# Designing a minibinder against an Acetobacter PilZ domain protein

The starting design is a 64-residue minibinder that sits with its first helix and first strand against a PilZ domain-containing protein from Acetobacter. All structures here are computed, and every verdict on binding comes from prediction rather than measurement.

Target sequence, possibly one domain of the protein: MEAVALMRTRYDRPRNNQTDSLLQFDSVQPSYEHSHEGMRVRRLRGFDSRTGHFPARIGDQCRLAFSAGGVALSARGATLQDVVRVVYLVKDASKLSSCGSFASDALGANRPATTVLVVEKFDRPEIEIELELIARIPEHALSA

Starting binder: MKITFEDAVEILQKILKENPNATVIEIEVEGDTASAEAYDKDGDLLQAYYFVKNEDGELVADVN

The two are predicted to dock like this:
Amino acid sequence: MEAVALMRTRYDRPRNNQTDSLLQFDSVQPSYEHSHEGMRVRRLRGFDSRTGHFPARIGDQCRLAFSAGGVALSARGATLQDVVRVVYLVKDASKLSSCGSFASDALGANRPATTVLVVEKFDRPEIEIELELIARIPEHALSA
Amino acid sequence: MKITFEDAVEILQKILKENPNATVIEIEVEGDTASAEAYDKDGDLLQAYYFVKNEDGELVADVN
């Protein structure tokens, strides 16, 4: 009975805050949570995974973050077509319009719900955007 | 008429202008409607919004 509440839960979860240092470079990998109402992929950030480099433009970060989201979902048997909500965490909301074509390209015909959270800062100043994806469970995650 | 990503950005910009102390803005878009809330750094609600995209493609705010 908690699916809607989980999807609408205000952000600023303590776990993201205490792990956003450079010493957590490997932890910039997406985190994954599975529940009876869906799966949630968090901390999707658009960087070159080989170098740790973040592109300067928010649109490029958005494209890479969606790509990382697709990879994370595929590891669990889902695709971006299974996404029911995209959460955009942005530092400078005036730049978010640059992400529209990349979001559309990544989601294709899928039209998930959209949540935008404006955050004061990220743990690294070069980060412009972070995504969370909430996807329906493609398998036997049945709940009563 | 569906609310597009560009519509959501427009809503976001309106809210930031009206609420310069907002540190969290939550917008939820479903079909032709959008609900939005702006919060300050202490987590206190600054303003709630409700938008509907009418048949002319205009975003109409309900400030009640």

On the binder's helix, F5 packs against target Y88, L96, C99 and G100, V9 against L96 and S97, and L12 against A93 and V116. Along the binder's strand, I27 and V29 form backbone hydrogen bonds with target V116 and T114. Binder I25 rests on V118, E26 rests on L117, and E28 forms salt bridges with R8 and R85.

## 1. What does T23→V do at the edge of the interface?

Binder T23, on the first strand, only grazes target V118, V119 and E120. The variant ranks lower than the starting design and has no reliable pose. Valine has threonine's shape but lacks its hydroxyl, so a polar group may matter beside the acidic E120.

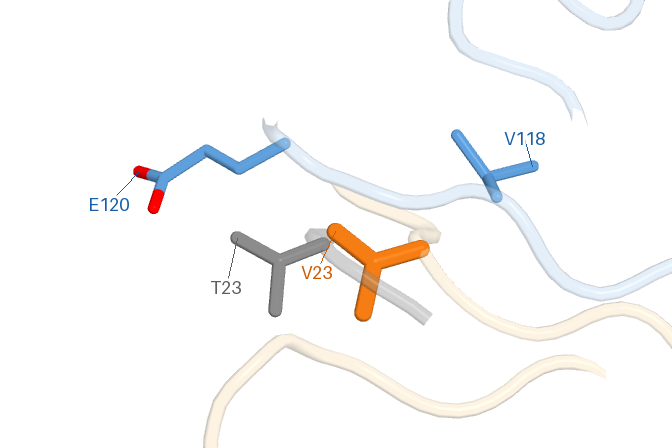
T23→V near target V118 and E120, with the old side chain in gray, the new one in orange and target residues in blue. Dashes in these pictures mark polar contacts in a single prediction; the description keeps to bonds found in a majority of the models.

## 2. How does the helix respond to L16→V?

Binder L16 makes only glancing contact with target A93. With valine here, predicted binding is much stronger, and this variant becomes the current lead.

V16 still just brushes A93, but the binder shifts. Its T23 now packs against and hydrogen-bonds to target E120, and I27 packs on V116, while E28 loses its salt bridge to R8. The smaller hydrophobic side chain probably lets the strand settle more snugly.

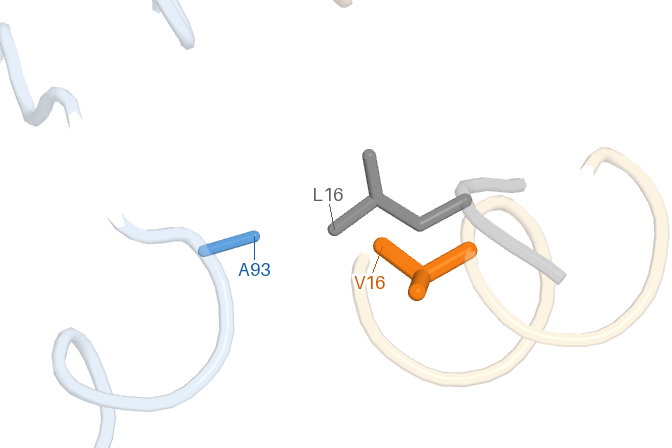
L16→V beside target A93.

## 3. What happens when E30→Q removes a charge?

Binder E30, on the first strand, forms a salt bridge with target R85 in the current lead. The variant ranks far lower, and no dependable pose emerges. Glutamine is similar in size but neutral, which suggests that negative charge is useful near this arginine.

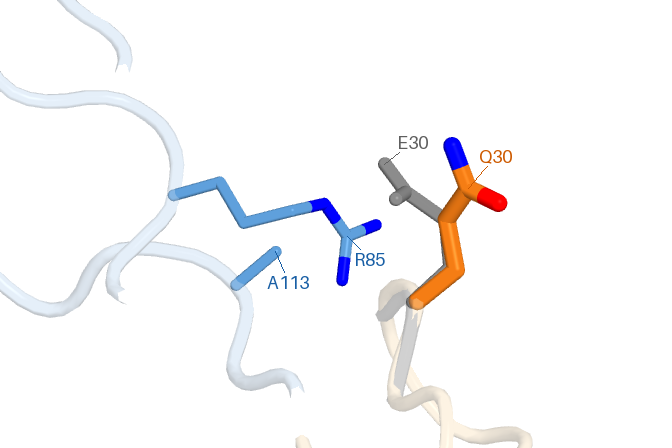
E30→Q laid onto the earlier design's pose, with target R85 and A113.

## 4. Does L45→F matter in a loop?

Binder L45 has no consistent contact with the target. Phenylalanine here is predicted to bind much more weakly, and the binder cannot be placed with confidence. The contacts do not explain why.

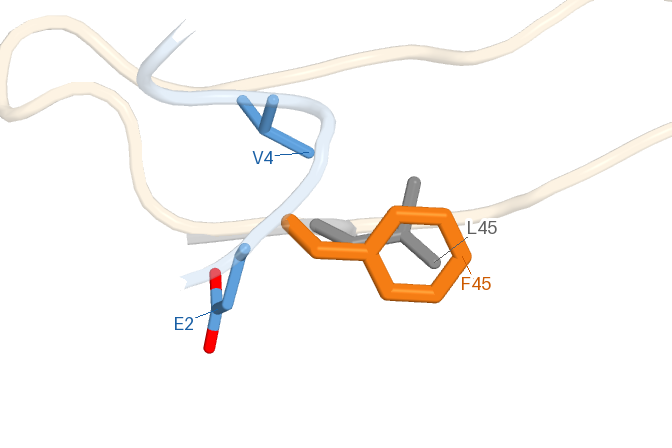
L45→F laid onto the earlier design's pose, with target E2 and V4.

## 5. What comes of Y39→L on the second strand?

Binder Y39 touches target R8 only lightly. Predicted binding falls sharply with leucine. L39 makes no lasting target contact, the pose shifts, and binder T23 loses both its hydrogen bond and its packing with E120. The aromatic ring may help position the binder's sheet indirectly.

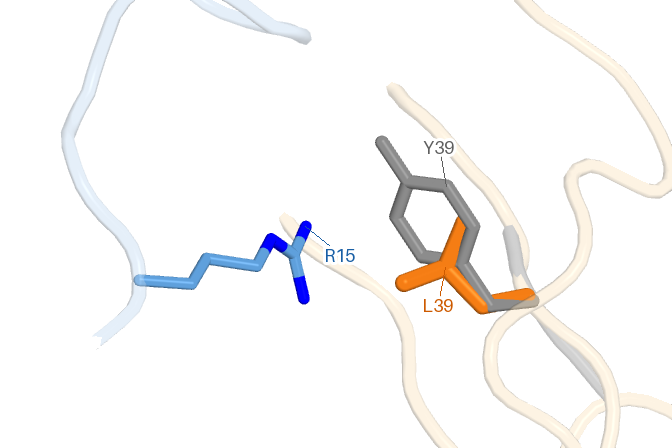
Y39→L near target R15, with the old binder laid onto the new pose.

## 6. How does V9→I sit against the target helix?

Binder V9 packs on target L96 and S97. Although isoleucine adds just one carbon, the variant ranks far below the current lead. The binder adopts a different pose, with I9 on S97 and G100 and away from L96. The helices seem to fit too closely here for extra bulk.

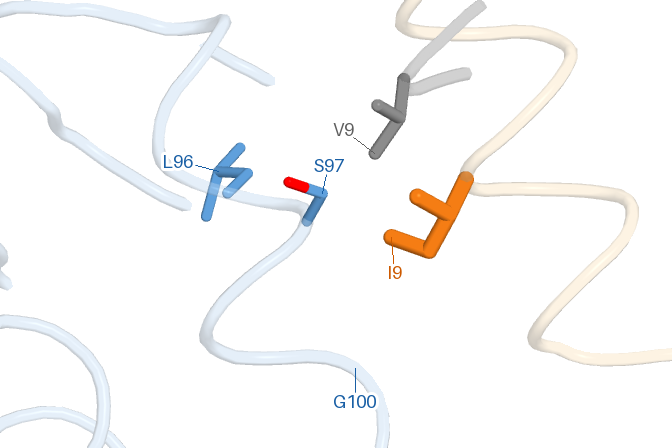
V9→I with target L96, S97 and G100.

## 7. What does Q13→L change on the same helix?

Binder Q13 skims target A93 and S94. The leucine variant is predicted to bind more weakly. L13 grazes only S94, and as the binder shifts, its T23 loses the hydrogen bond to E120. This partly polar rim probably offers leucine little to bury itself against.

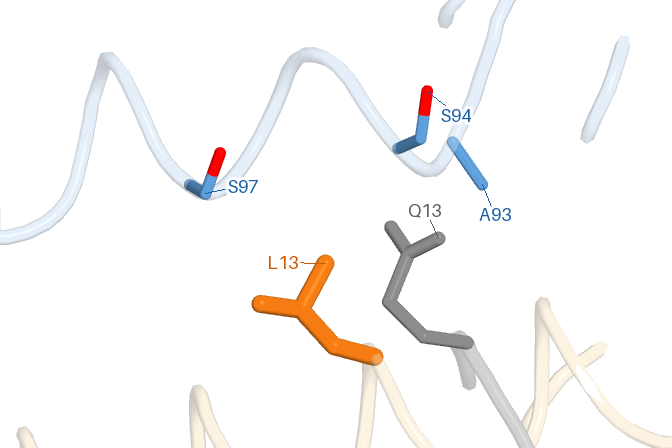
Q13→L with target A93, S94 and S97.

## 8. How does V16→K fare?

Binder V16 lies in light contact with target A93. Lysine ranks much lower and leaves the pose uncertain. Since valine also outranks leucine here, the position appears to suit something compact and nonpolar, whereas lysine is long and charged.

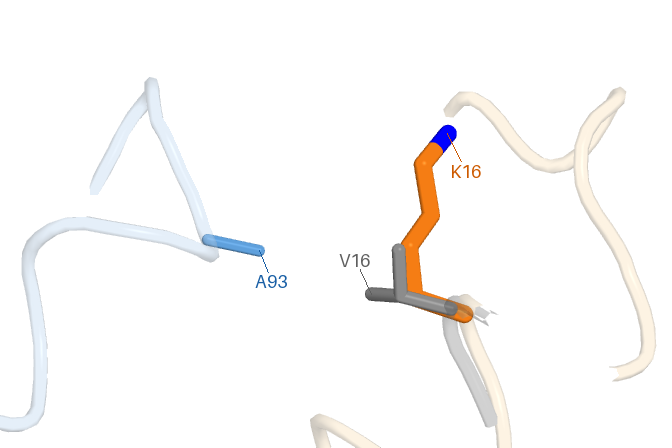
V16→K laid onto the earlier design's pose, with target A93.

## 9. What follows from E30→G?

This substitution removes the binder side chain that pairs with target R85. Predicted binding is weaker. G30 has no regular target contact, and the binder sits differently. Losing the acid is again a plausible cause, though the contacts leave open why glycine costs less than glutamine.

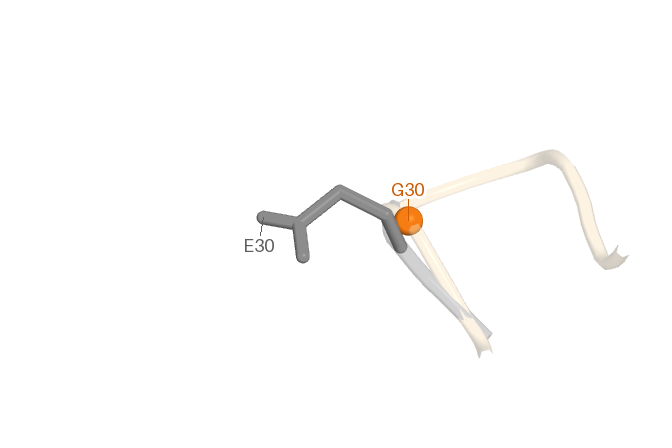
E30→G with the old binder laid onto the new pose and no target residue close enough to draw.

## 10. What does shortening an acid with E28→D do?

In the current lead, binder E28 forms a salt bridge with target R85 and a hydrogen bond with T115. The variant ranks higher and takes over as the current lead, carrying V16 and D28.

D28 keeps the hydrogen bond but gives up the salt bridge, so that pairing looks dispensable. The shorter, less flexible side chain may hold T115 more easily.

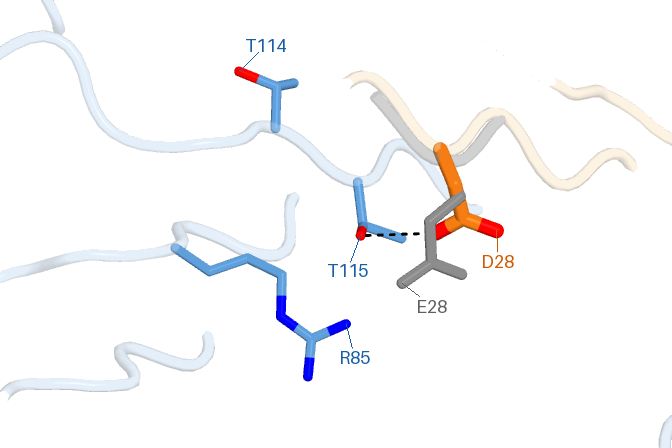
E28→D with target R85, T114 and T115.

## 11. How is a ring received in I27→F?

Binder I27 both packs on target V116 and hydrogen-bonds to it through the backbone. With phenylalanine, the design is predicted to bind more weakly.

F27 keeps both interactions, but the pose shifts. Binder L12 moves from L96 to V116, T23 loses its hydrogen bond to E120, and V29 stops packing on T114. New contacts, Q13 on target S94 and D28 with R85, apparently do not compensate. The ring probably fits this space less well than isoleucine.

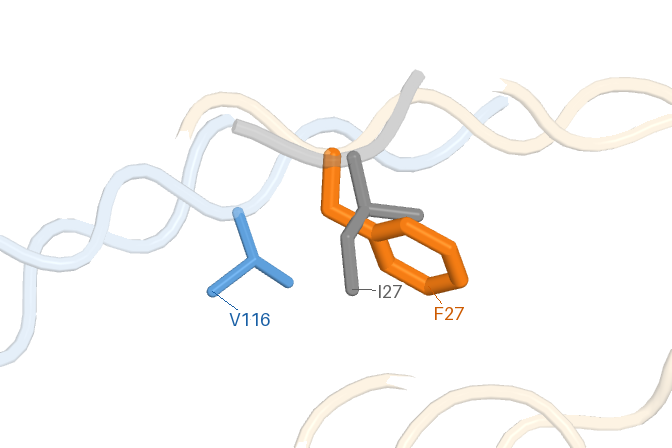
I27→F against target V116.

## 12. And what about the smaller side chain of I27→A?

This substitution trims the binder isoleucine that rests on target V116. The variant ranks far lower. A27 retains the backbone hydrogen bond but no longer packs on V116.

As with phenylalanine, the binder shifts: L12 trades L96 for V116, D28 reaches R85, and the T23 hydrogen bond and V29 packing disappear. Together, these variants suggest that isoleucine's size and shape keep the interface seated.

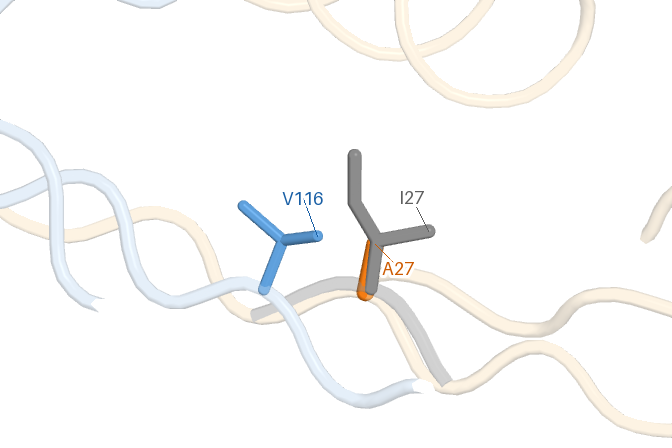
I27→A at target V116, with the old binder laid onto the new pose.

## 13. What does reversing a charge with E30→R do?

In the current lead, binder E30 merely brushes target A113. Predicted binding is much weaker with arginine, and no pose is trustworthy. Repulsion from target R85 is a possible cause. All three replacements remove the acid and rank lower, suggesting that its charge helps even without a steady salt bridge.

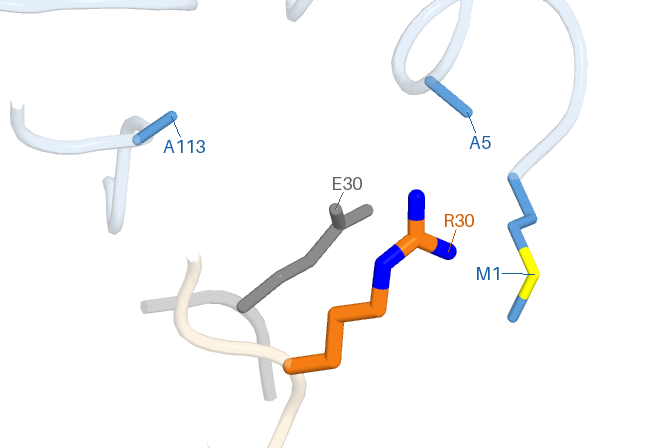
E30→R with target M1, A5 and A113.

## 14. How does V29→R affect the paired strands?

Binder V29 packs on target T114 and shares a backbone hydrogen bond with it. This variant falls far down the ranking.

R29 leaves T114, hydrogen-bonds to the backbone of target P112, and packs on R111, bringing like charges together. Binder F5 loses L96 and C99, and V9 loses L96. In the shifted pose, F5 gains target A103, L12 gains V116, and T23 bonds to the V118 backbone. Arginine's length and charge probably unseat both strand and helix.

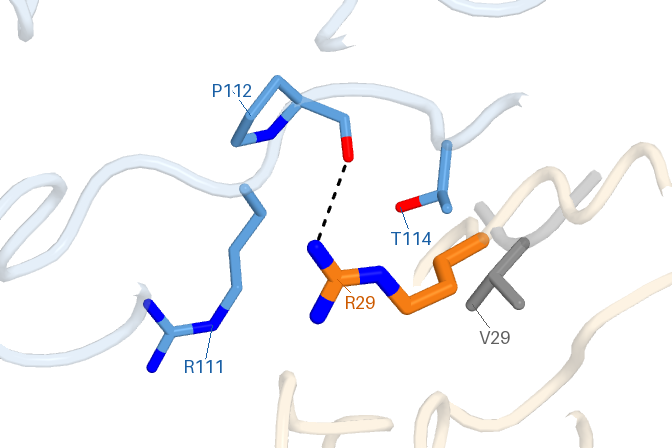
V29→R with target R111, P112 and T114.

## 15. Where does T23→L leave the design?

Binder T23 now packs on target E120 and hydrogen-bonds to it. The leucine variant is predicted to bind far more weakly. L23 keeps the packing but cannot make the side-chain hydrogen bond, and the pose shifts, bringing binder D28 into a salt bridge with R85. As with valine, the missing hydroxyl is a likely cause.

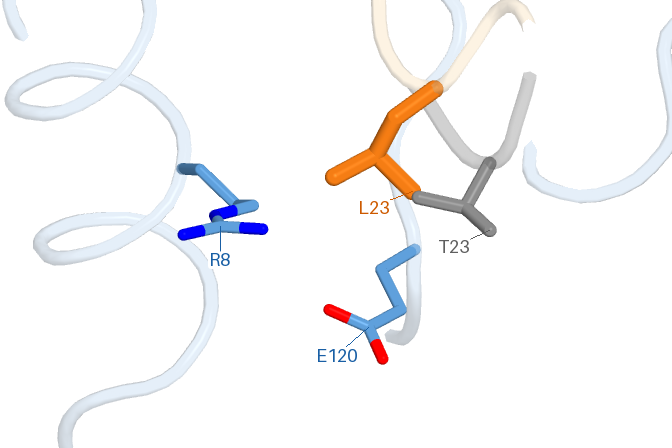
T23→L with target R8 and E120.

## 16. What is the effect of neutralizing an acid with E26→Q?

Binder E26 packs against target M7 and L117. Predicted binding is stronger with glutamine, making this variant the current lead. Q26 stays on L117 and no longer packs on M7. No new contact accounts for the gain, but a neutral amide is probably easier to place against a hydrophobic surface than a charged carboxylate.

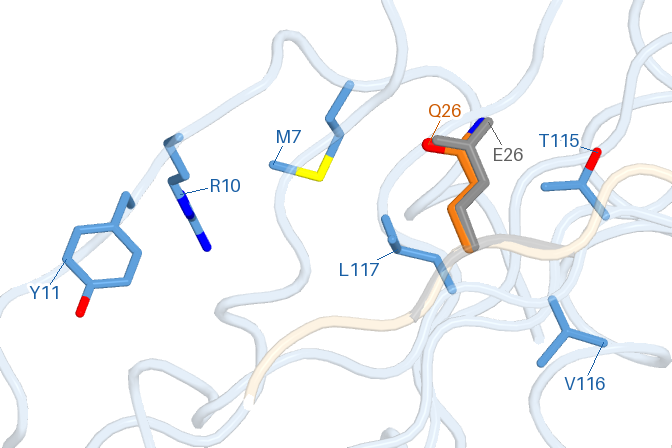
E26→Q with target M7, R10, Y11, T115, V116 and L117.

## What does this target want from a binder?

The best design overall carries L16→V + E26→Q + E28→D. It ranks far above the starting design, and its interface is predicted with confidence.

Final binder: MKITFEDAVEILQKIVKENPNATVIQIDVEGDTASAEAYDKDGDLLQAYYFVKNEDGELVADVN

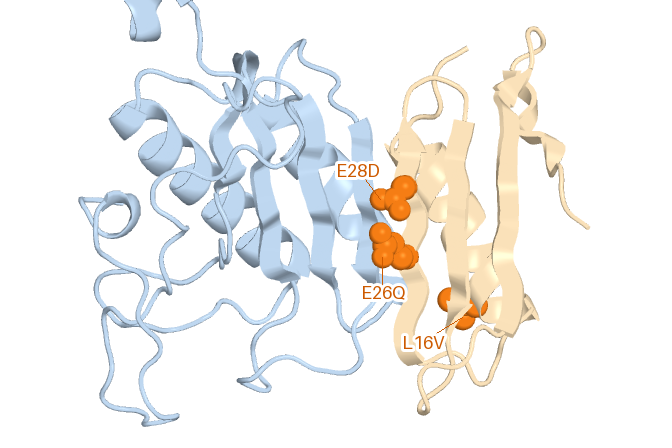
The final complex, with the target in pale blue, the binder in pale orange and the side chains that differ from the start as orange spheres.

The predictions favor a closely fitted hydrophobic helix face, with binder F5, V9 and L12 gathered around target L96. Valine is preferred to isoleucine at binder position 9, and to leucine or lysine at 16. Glutamine suits the rim at 13 better than leucine.

They also favor a strand whose I25, I27 and V29 pair through the backbone with target V118, V116 and T114 and pack on those same residues. Around this core, the preferred binder side chains are threonine at 23 beside target E120, neutral glutamine at 26 over L117, short aspartate at 28 bonding to T115, and glutamate at 30 pairing with R85.

The changes to avoid, by these predictions, are a ring or a very small side chain at binder position 27, positive charge at 16, 29 or 30, and loss of the hydroxyl at 23. Binder Y39 and L45 are also worth keeping, although they make little or no direct contact with the target.